# Mutating a nanobody against ribosomal protein uS8

The starting design is a 114-residue nanobody that meets its target, small ribosomal subunit protein uS8 from Pseudomonadota, with all three CDR loops and part of its framework. Every structure and effect described here is a model's prediction, untested by experiment.

Target: MSMQDPIADMFTRVRNAQQRLKPFVLCPKTNYKATILDVLAREGFINGYETVEMDGKPQLKIQLKYHDGQSVIHKISRVSKPSLPVYAAFDDMEPVCNGLGIRIISTSNGLMSDRELRALHADKKTKLGGEVVGEVL

Starting nanobody: QVQLVESGGGLVQAGGSLRLSCAASGSDFSFTRAGWYRQAPGKQRELVAAIWDNGSTVYADSVKGRFTLSRDNAKNTVYLQMNSLKPEDTAVYYCNVVRGGSYWGQGTQVTVSS

Predicted starting complex, target first:
């Protein structure tokens, strides 16, 4: 069966690996997945990632982050799906868990967190927004 | 391992200018995204400006037209030219570089007096 939502698959792999306290998880590589991981890394939810080859196919090796034996990521959820895209104007979004979490937003400039977008556009009440890729807490 | 060295901060009067530098160490260094963040006392760290490897840039509305972000790939350095500085620009400025991981500088203080 073909993968219908590769982003949801990556999030599920991360979630399952953290529940088993694994140091890393592998996921088939795409550039779009890597841009999502860039957001997670700079927001402090993972230690990073690297490209590795496995059976001739490129994989993302996602380095999971823990604090006091517990995963730094408490919840990771797909919001926008290929079958049901979700778009949001930034002005309508409440911070995730009082700012402890983030939303990953696809914008014309690239993928950013809602925390970053809030800081960039604090003075504007425009139709700034984008597709809500996921939420992370 | 990427180590970041920030410089160029200091005390300046309102209307003045400063140029922040963030130099990355390591052979074959490149980044997918680099940016400057700032944190004023009692506030959360916030994004000021960022540049992606394809040249796309973003600026906070509060700094547009006054701050200019640029890069020198030969020196693995990112610059933030800050002009027409205001007291509300006072903060610790942090460089962030992303390449498979997220790397942060130690921060440089910028203080703008009236």

Numbering is sequential along each chain, with no antibody scheme. The binder's CDR1 and CDR3 face a target helix carrying Asp38 and Arg42, and CDR3 also reaches the target's strand residue Tyr49. CDR2 lies against the target's Asn109 and Met112, while the framework covers a second helix carrying Glu116 and Leu120. Each mutant is made from, and compared with, the best design so far, called the incumbent.

## G100L

The binder's Gly100, in CDR3, makes a backbone-to-backbone hydrogen bond with the target's Tyr49. With leucine here, computed binding goes down sharply. The mutant has no reliable binding mode, so its contacts cannot explain why. Leucine may fit poorly at this spot.

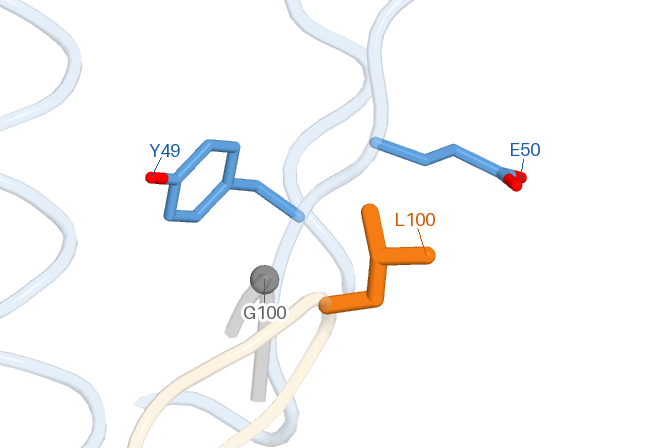
G100L, overlaid on the earlier pose near the target's Tyr49 and Glu50, with the old side chain gray, the new one orange and target residues blue. Only one of the repeated predictions is pictured each time, with dashes for its possible hydrogen bonds; the description keeps to bonds found in a majority of the models.

## S56N and V98T

The binder's Ser56, in CDR2, hydrogen-bonds to the target's Asn109, and Val98, in CDR3, rests against the target's Asp38 and Arg42. Computed binding goes up, and this mutant becomes the incumbent.

Asn56 bonds to the backbone of Asn109 and also packs against that residue, while Thr98 keeps the Asp38 contact. The longer amide may reach the target loop better, and a hydroxyl may suit charged surroundings, but neither mutation can be credited alone.

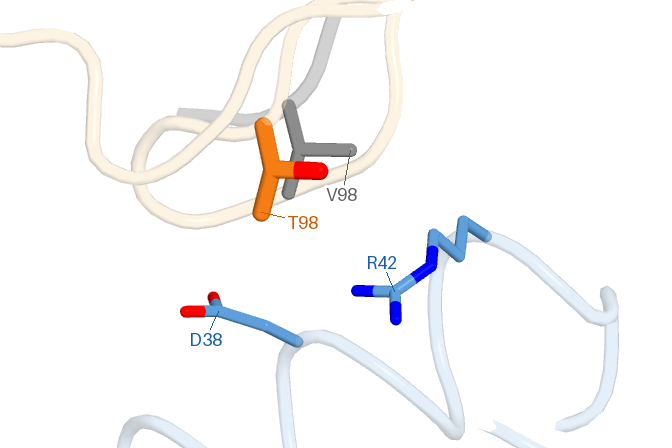
V98T beside the target's Asp38 and Arg42.

## T32L and N56P

In the incumbent, CDR1's Thr32 only grazes the target's Asp38, while Asn56 bonds to the Asn109 backbone. The pair brings a large drop in computed binding. Leu32 finds no stable partner, and Pro56 touches Asn109 without a hydrogen bond. Proline cannot donate one and restricts the backbone, which may account for part of the loss.

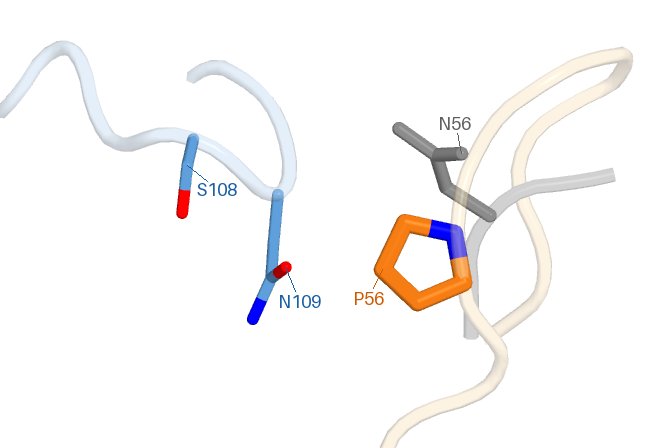
N56P beside the target's Ser108 and Asn109.

## W52L and V58I

In CDR2, Trp52 covers the target's Gly110 and Met112, and Val58 touches Asn109, Met112 and Leu120. Computed binding goes far down. Leu52 reaches only Asn109, Ile58 loses Leu120, and the binder's Arg33 loses its salt bridge to the target's Glu116. A broad ring may be needed over this strand, although either mutation could be responsible.

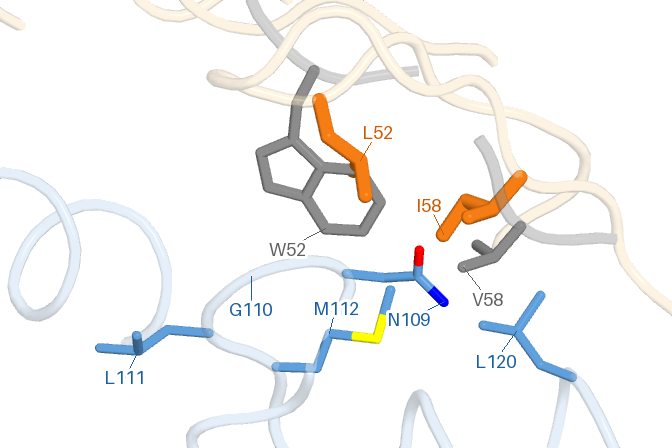
W52L and V58I with the target's Asn109, Gly110, Met112 and Leu120.

## S102H

CDR3's Ser102 sits against Ala41 and Arg42 on the target helix. Histidine sends computed binding steeply down. It keeps both contacts, but the bond between the binder's Gly100 and the target's Tyr49 disappears, suggesting that the ring displaces the loop.

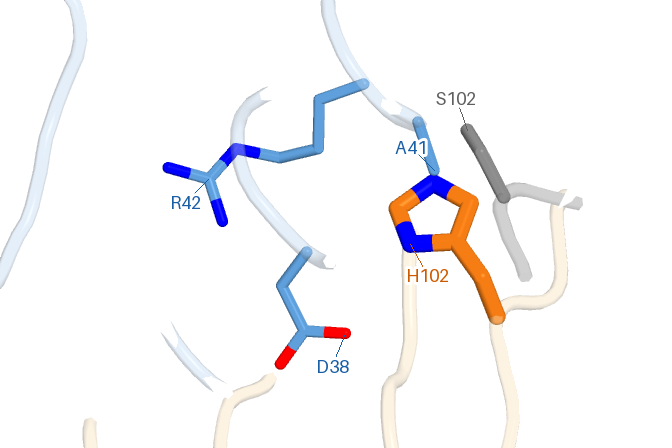
S102H near the target's Asp38, Ala41 and Arg42.

## V58L

The binder's Val58 bridges the target's Asn109, Met112 and Leu120. Adding one carbon and moving the branch outward takes computed binding down a long way. Leu58 keeps the two hydrophobic partners but loses Asn109, so shape probably matters here as well as hydrophobicity.

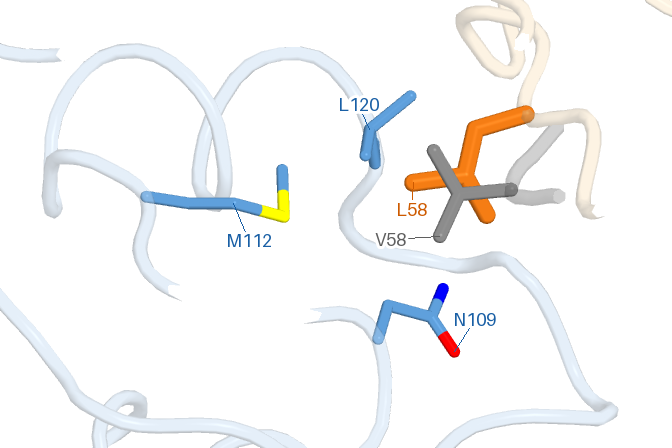
V58L among the target's Asn109, Met112 and Leu120.

## S102A

This mutation removes the hydroxyl from the binder's Ser102, which contacts the target's Ala41 and Arg42. Computed binding goes up, making this the new incumbent. Ala102 keeps both partners, and the binder's Thr98 now touches Arg42 too. A methyl group plausibly fits snugly against the helix without burying an unpaired polar group.

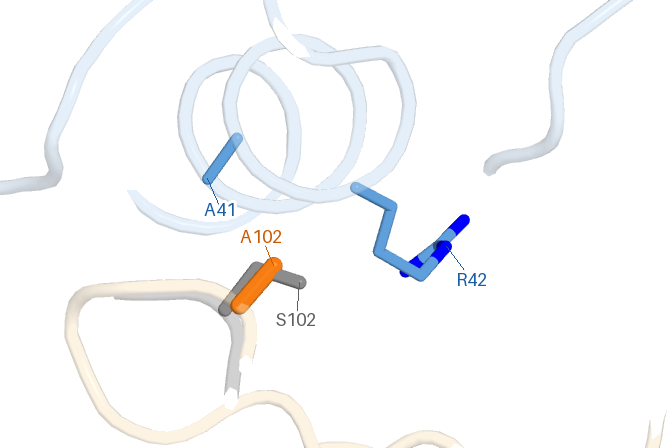
S102A beside the target's Ala41 and Arg42.

## G100S

The binder's Gly100 holds the target's Tyr49 through its backbone. With serine, computed binding is essentially unchanged, and the incumbent stays. Ser100 preserves the bond and adds packing against Tyr49. Glycine is evidently not required, but an extra contact need not bring a gain.

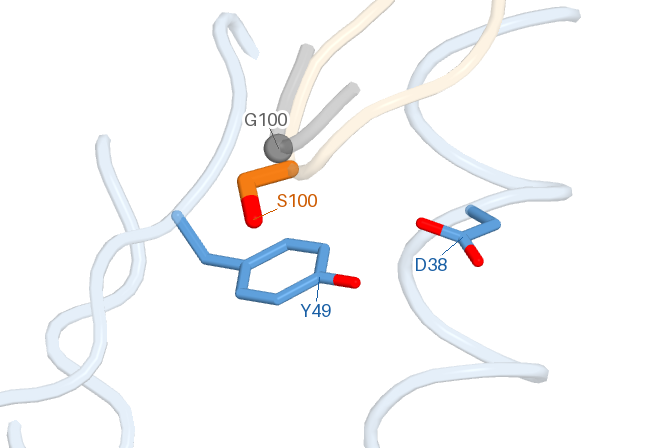
G100S near the target's Asp38 and Tyr49.

## R33Y and V58Y

CDR1's Arg33 forms a salt bridge with the target's Glu116 and lies against Arg42 despite their like charges. Val58 touches the target's Asn109, Met112 and Leu120. With tyrosine at both positions, computed binding goes down heavily. No dependable pose emerges; the missing charge, the added bulk or both could be the cause.

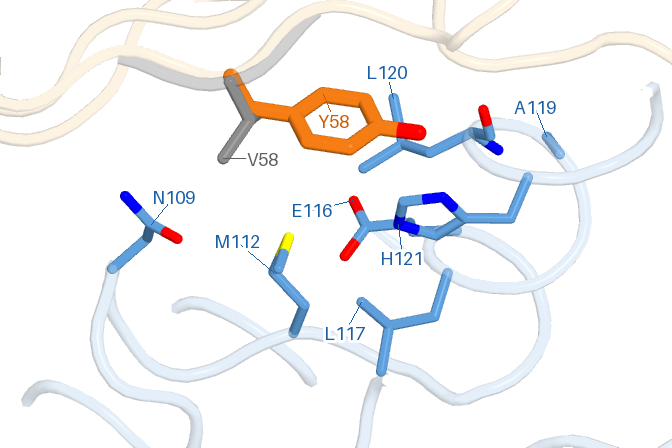
V58Y, overlaid on the earlier pose near the target's Asn109, Met112, Glu116 and Leu120.

## W52P and V58I

The binder's Trp52 now spans the target's Asn109, Gly110 and Met112, next to Val58 on Asn109, Met112 and Leu120. The result is a steep fall in computed binding. Pro52 only brushes Asn109, Ile58 again misses Leu120, and the binder's Asn56 loses its hydrogen bond. Both Trp52 replacements come with V58I, so the ring's importance remains an inference.

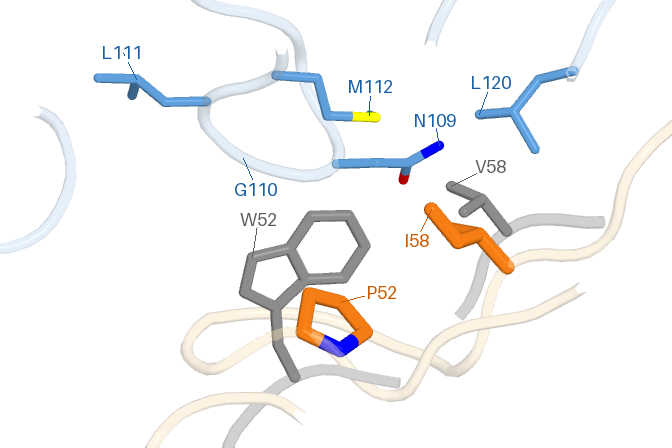
W52P and V58I with the target's Asn109, Gly110, Met112 and Leu120.

## R33S

Here Arg33, the binder's link to the target's Glu116 and neighbor of Arg42, changes alone. Computed binding goes down markedly. Ser33 makes no salt bridge and hardly reaches Arg42, and CDR2 loses contacts too. New hydrogen bonds from the binder's Asp61 to the backbone of the target's Lys124 and Thr126 do not compensate. Arginine's reach and charge seem to outweigh any repulsion from Arg42.

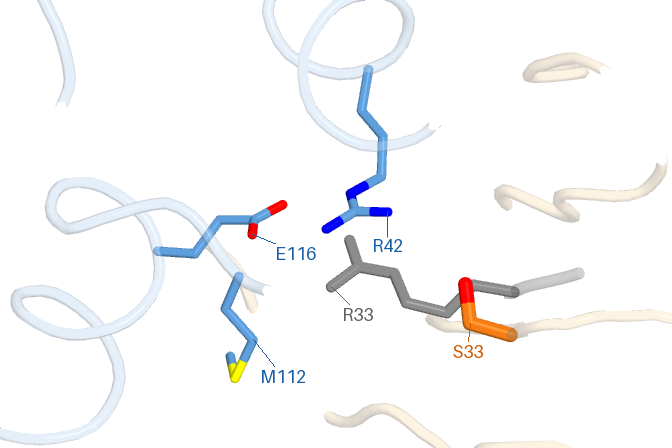
R33S near the target's Arg42, Met112 and Glu116.

## R33D and T98K

The binder's Arg33 pairs with the target's Glu116, and Thr98 rests on Asp38 and Arg42. Changing both drives computed binding far down, leaving no trustworthy pose. In principle Asp33 could pair with Arg42 and Lys98 with Asp38, but each also faces a like charge, Glu116 and Arg42 respectively, which may be the problem.

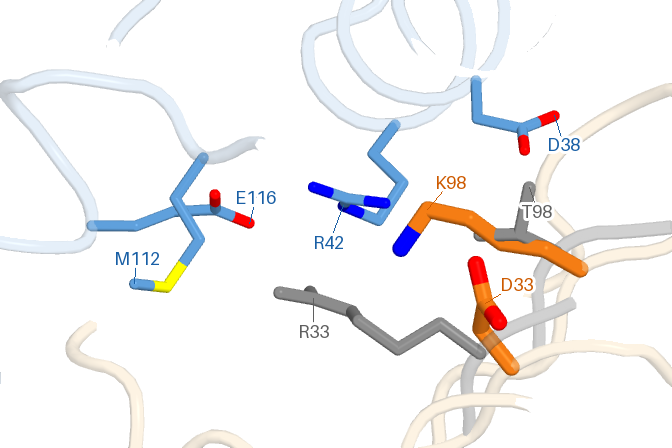
R33D and T98K, overlaid on the earlier pose near the target's Asp38, Arg42 and Glu116.

## A102L

The binder's Ala102 contacts the target's Ala41 and Arg42. Leucine takes computed binding down substantially. It touches the same pair, but the binder's Thr98 loses Arg42 and Asn56 loses its bond to the target's Asn109. As with histidine, bulk probably shifts the binder.

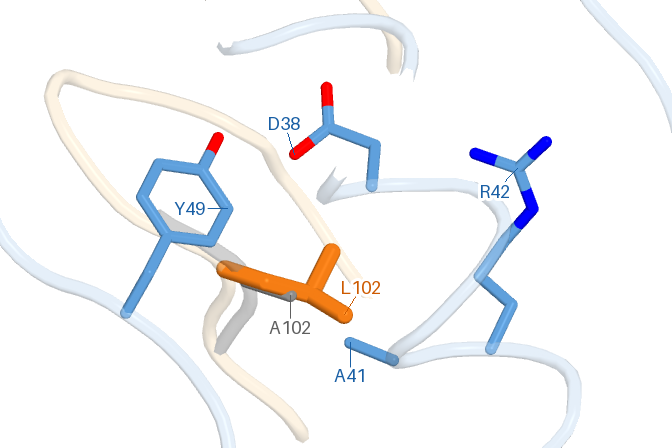
A102L, with the old binder overlaid on the new pose, near the target's Ala41 and Arg42.

## R33N and T57L

Arg33 supplies the salt bridge to the target's Glu116, and CDR2's Thr57 bonds through its backbone to the target's Asn109. Computed binding drops a long way. Asn33 only skims the target's Asp38 and Arg42, Leu57 has no lasting contact, and framework packing on the Glu116 helix thins. Losing arginine could suffice, as in R33S, so the effect of T57L is unresolved.

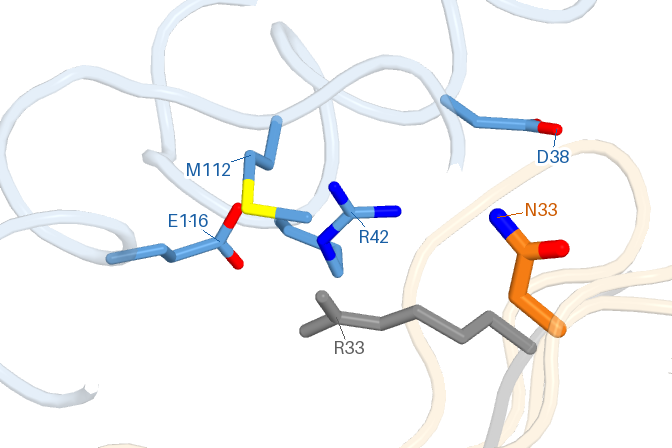
R33N near the target's Asp38, Arg42 and Glu116.

## Y59F and G100R

CDR2's Tyr59 makes slight contact with the target's Leu120, and Gly100 bonds to the Tyr49 backbone. Computed binding holds about level, so neither mutation is kept. Phe59 remains peripheral, while Arg100 keeps the bond and packs against Tyr49. Size alone therefore seems not to explain G100L; this position may prefer side chains with polar ends.

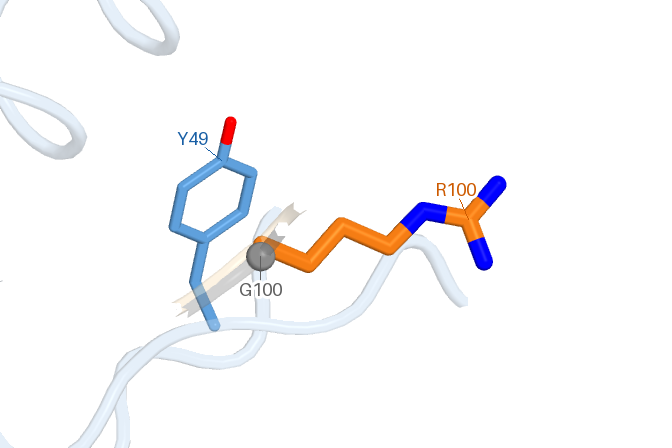
G100R beside the target's Tyr49.

## G100M and A102F

In CDR3, Gly100 bonds to the target's Tyr49, and Ala102 lies against Ala41 and Arg42. Computed binding goes down severely, and the mutant has no credible placement. Phenylalanine probably crowds the helix, as histidine and leucine seem to, while methionine's share is unknown.

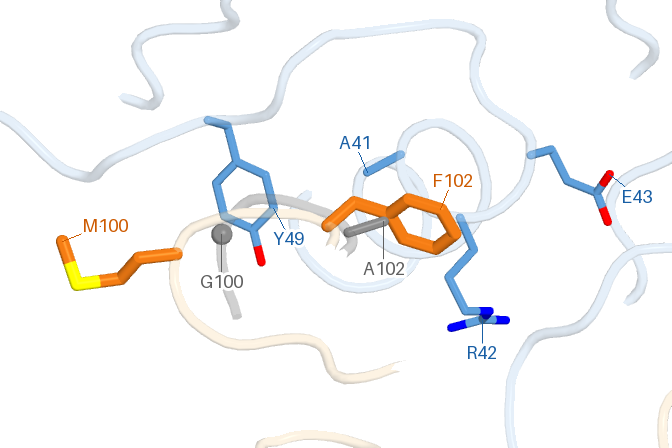
G100M and A102F, overlaid on the earlier pose near the target's Ala41, Arg42 and Tyr49.

## V58Y

Tyrosine now replaces only the binder's Val58, amid the target's Asn109, Met112 and Leu120. Down goes computed binding, by a wide margin. No convincing pose is found, even with Arg33 intact. The ring is probably too large for a space that suits valine.

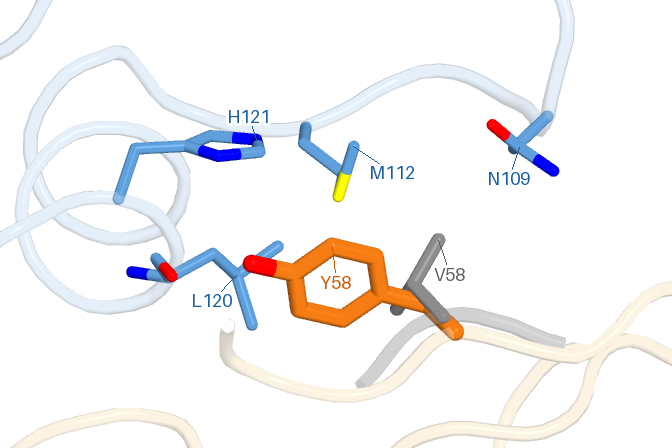
V58Y, overlaid on the earlier pose near the target's Asn109, Met112, Leu120 and His121.

## A102V

Valine adds two methyl groups to the binder's Ala102, against the target's Ala41 and Arg42. Computed binding goes down, though less than with leucine. Val102 keeps both contacts, but the binder's Thr98 loses Arg42, suggesting that even modest bulk disturbs CDR3.

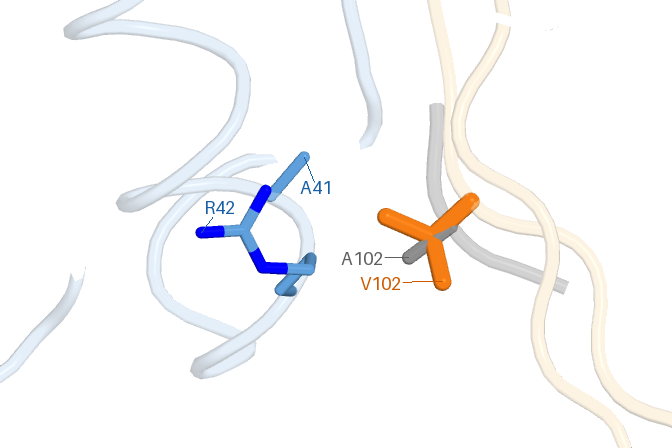
A102V beside the target's Ala41 and Arg42.

## The final design and what uS8 asks of a binder

The best design carries S56N, V98T and S102A. Its computed binding is far above that of the start, and its predicted interface is moderately confident.

Final nanobody: QVQLVESGGGLVQAGGSLRLSCAASGSDFSFTRAGWYRQAPGKQRELVAAIWDNGNTVYADSVKGRFTLSRDNAKNTVYLQMNSLKPEDTAVYYCNVTRGGAYWGQGTQVTVSS

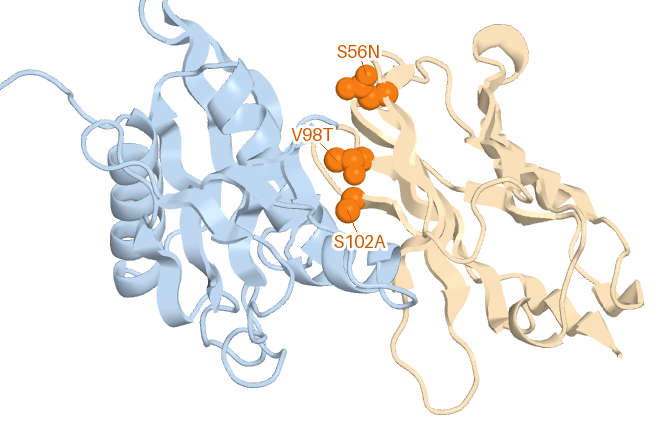
The final complex, with the target pale blue, the binder pale orange and the side chains that differ from the start as orange spheres.

The predictions favor a long, positive arginine at binder position 33, reaching the target's Glu116. In CDR2 they favor compact Val58 among the target's Asn109, Met112 and Leu120, probably supported by the broad ring of Trp52. Polar Asn56 and Thr98 are favored as a pair, facing the target's Asn109 loop and Asp38 helix respectively. The binder's Tyr37, Leu47, Ala60 and Asp61 hold the Glu116 helix, though none is varied here.

In CDR3, alanine does best at position 102, against the target's Ala41 and Arg42. Position 100 keeps its backbone bond to the target's Tyr49 with glycine, serine or arginine. The predictions argue against removing Arg33, enlarging residue 58 or 102, and placing leucine at 100, and less directly against proline at 52 or 56.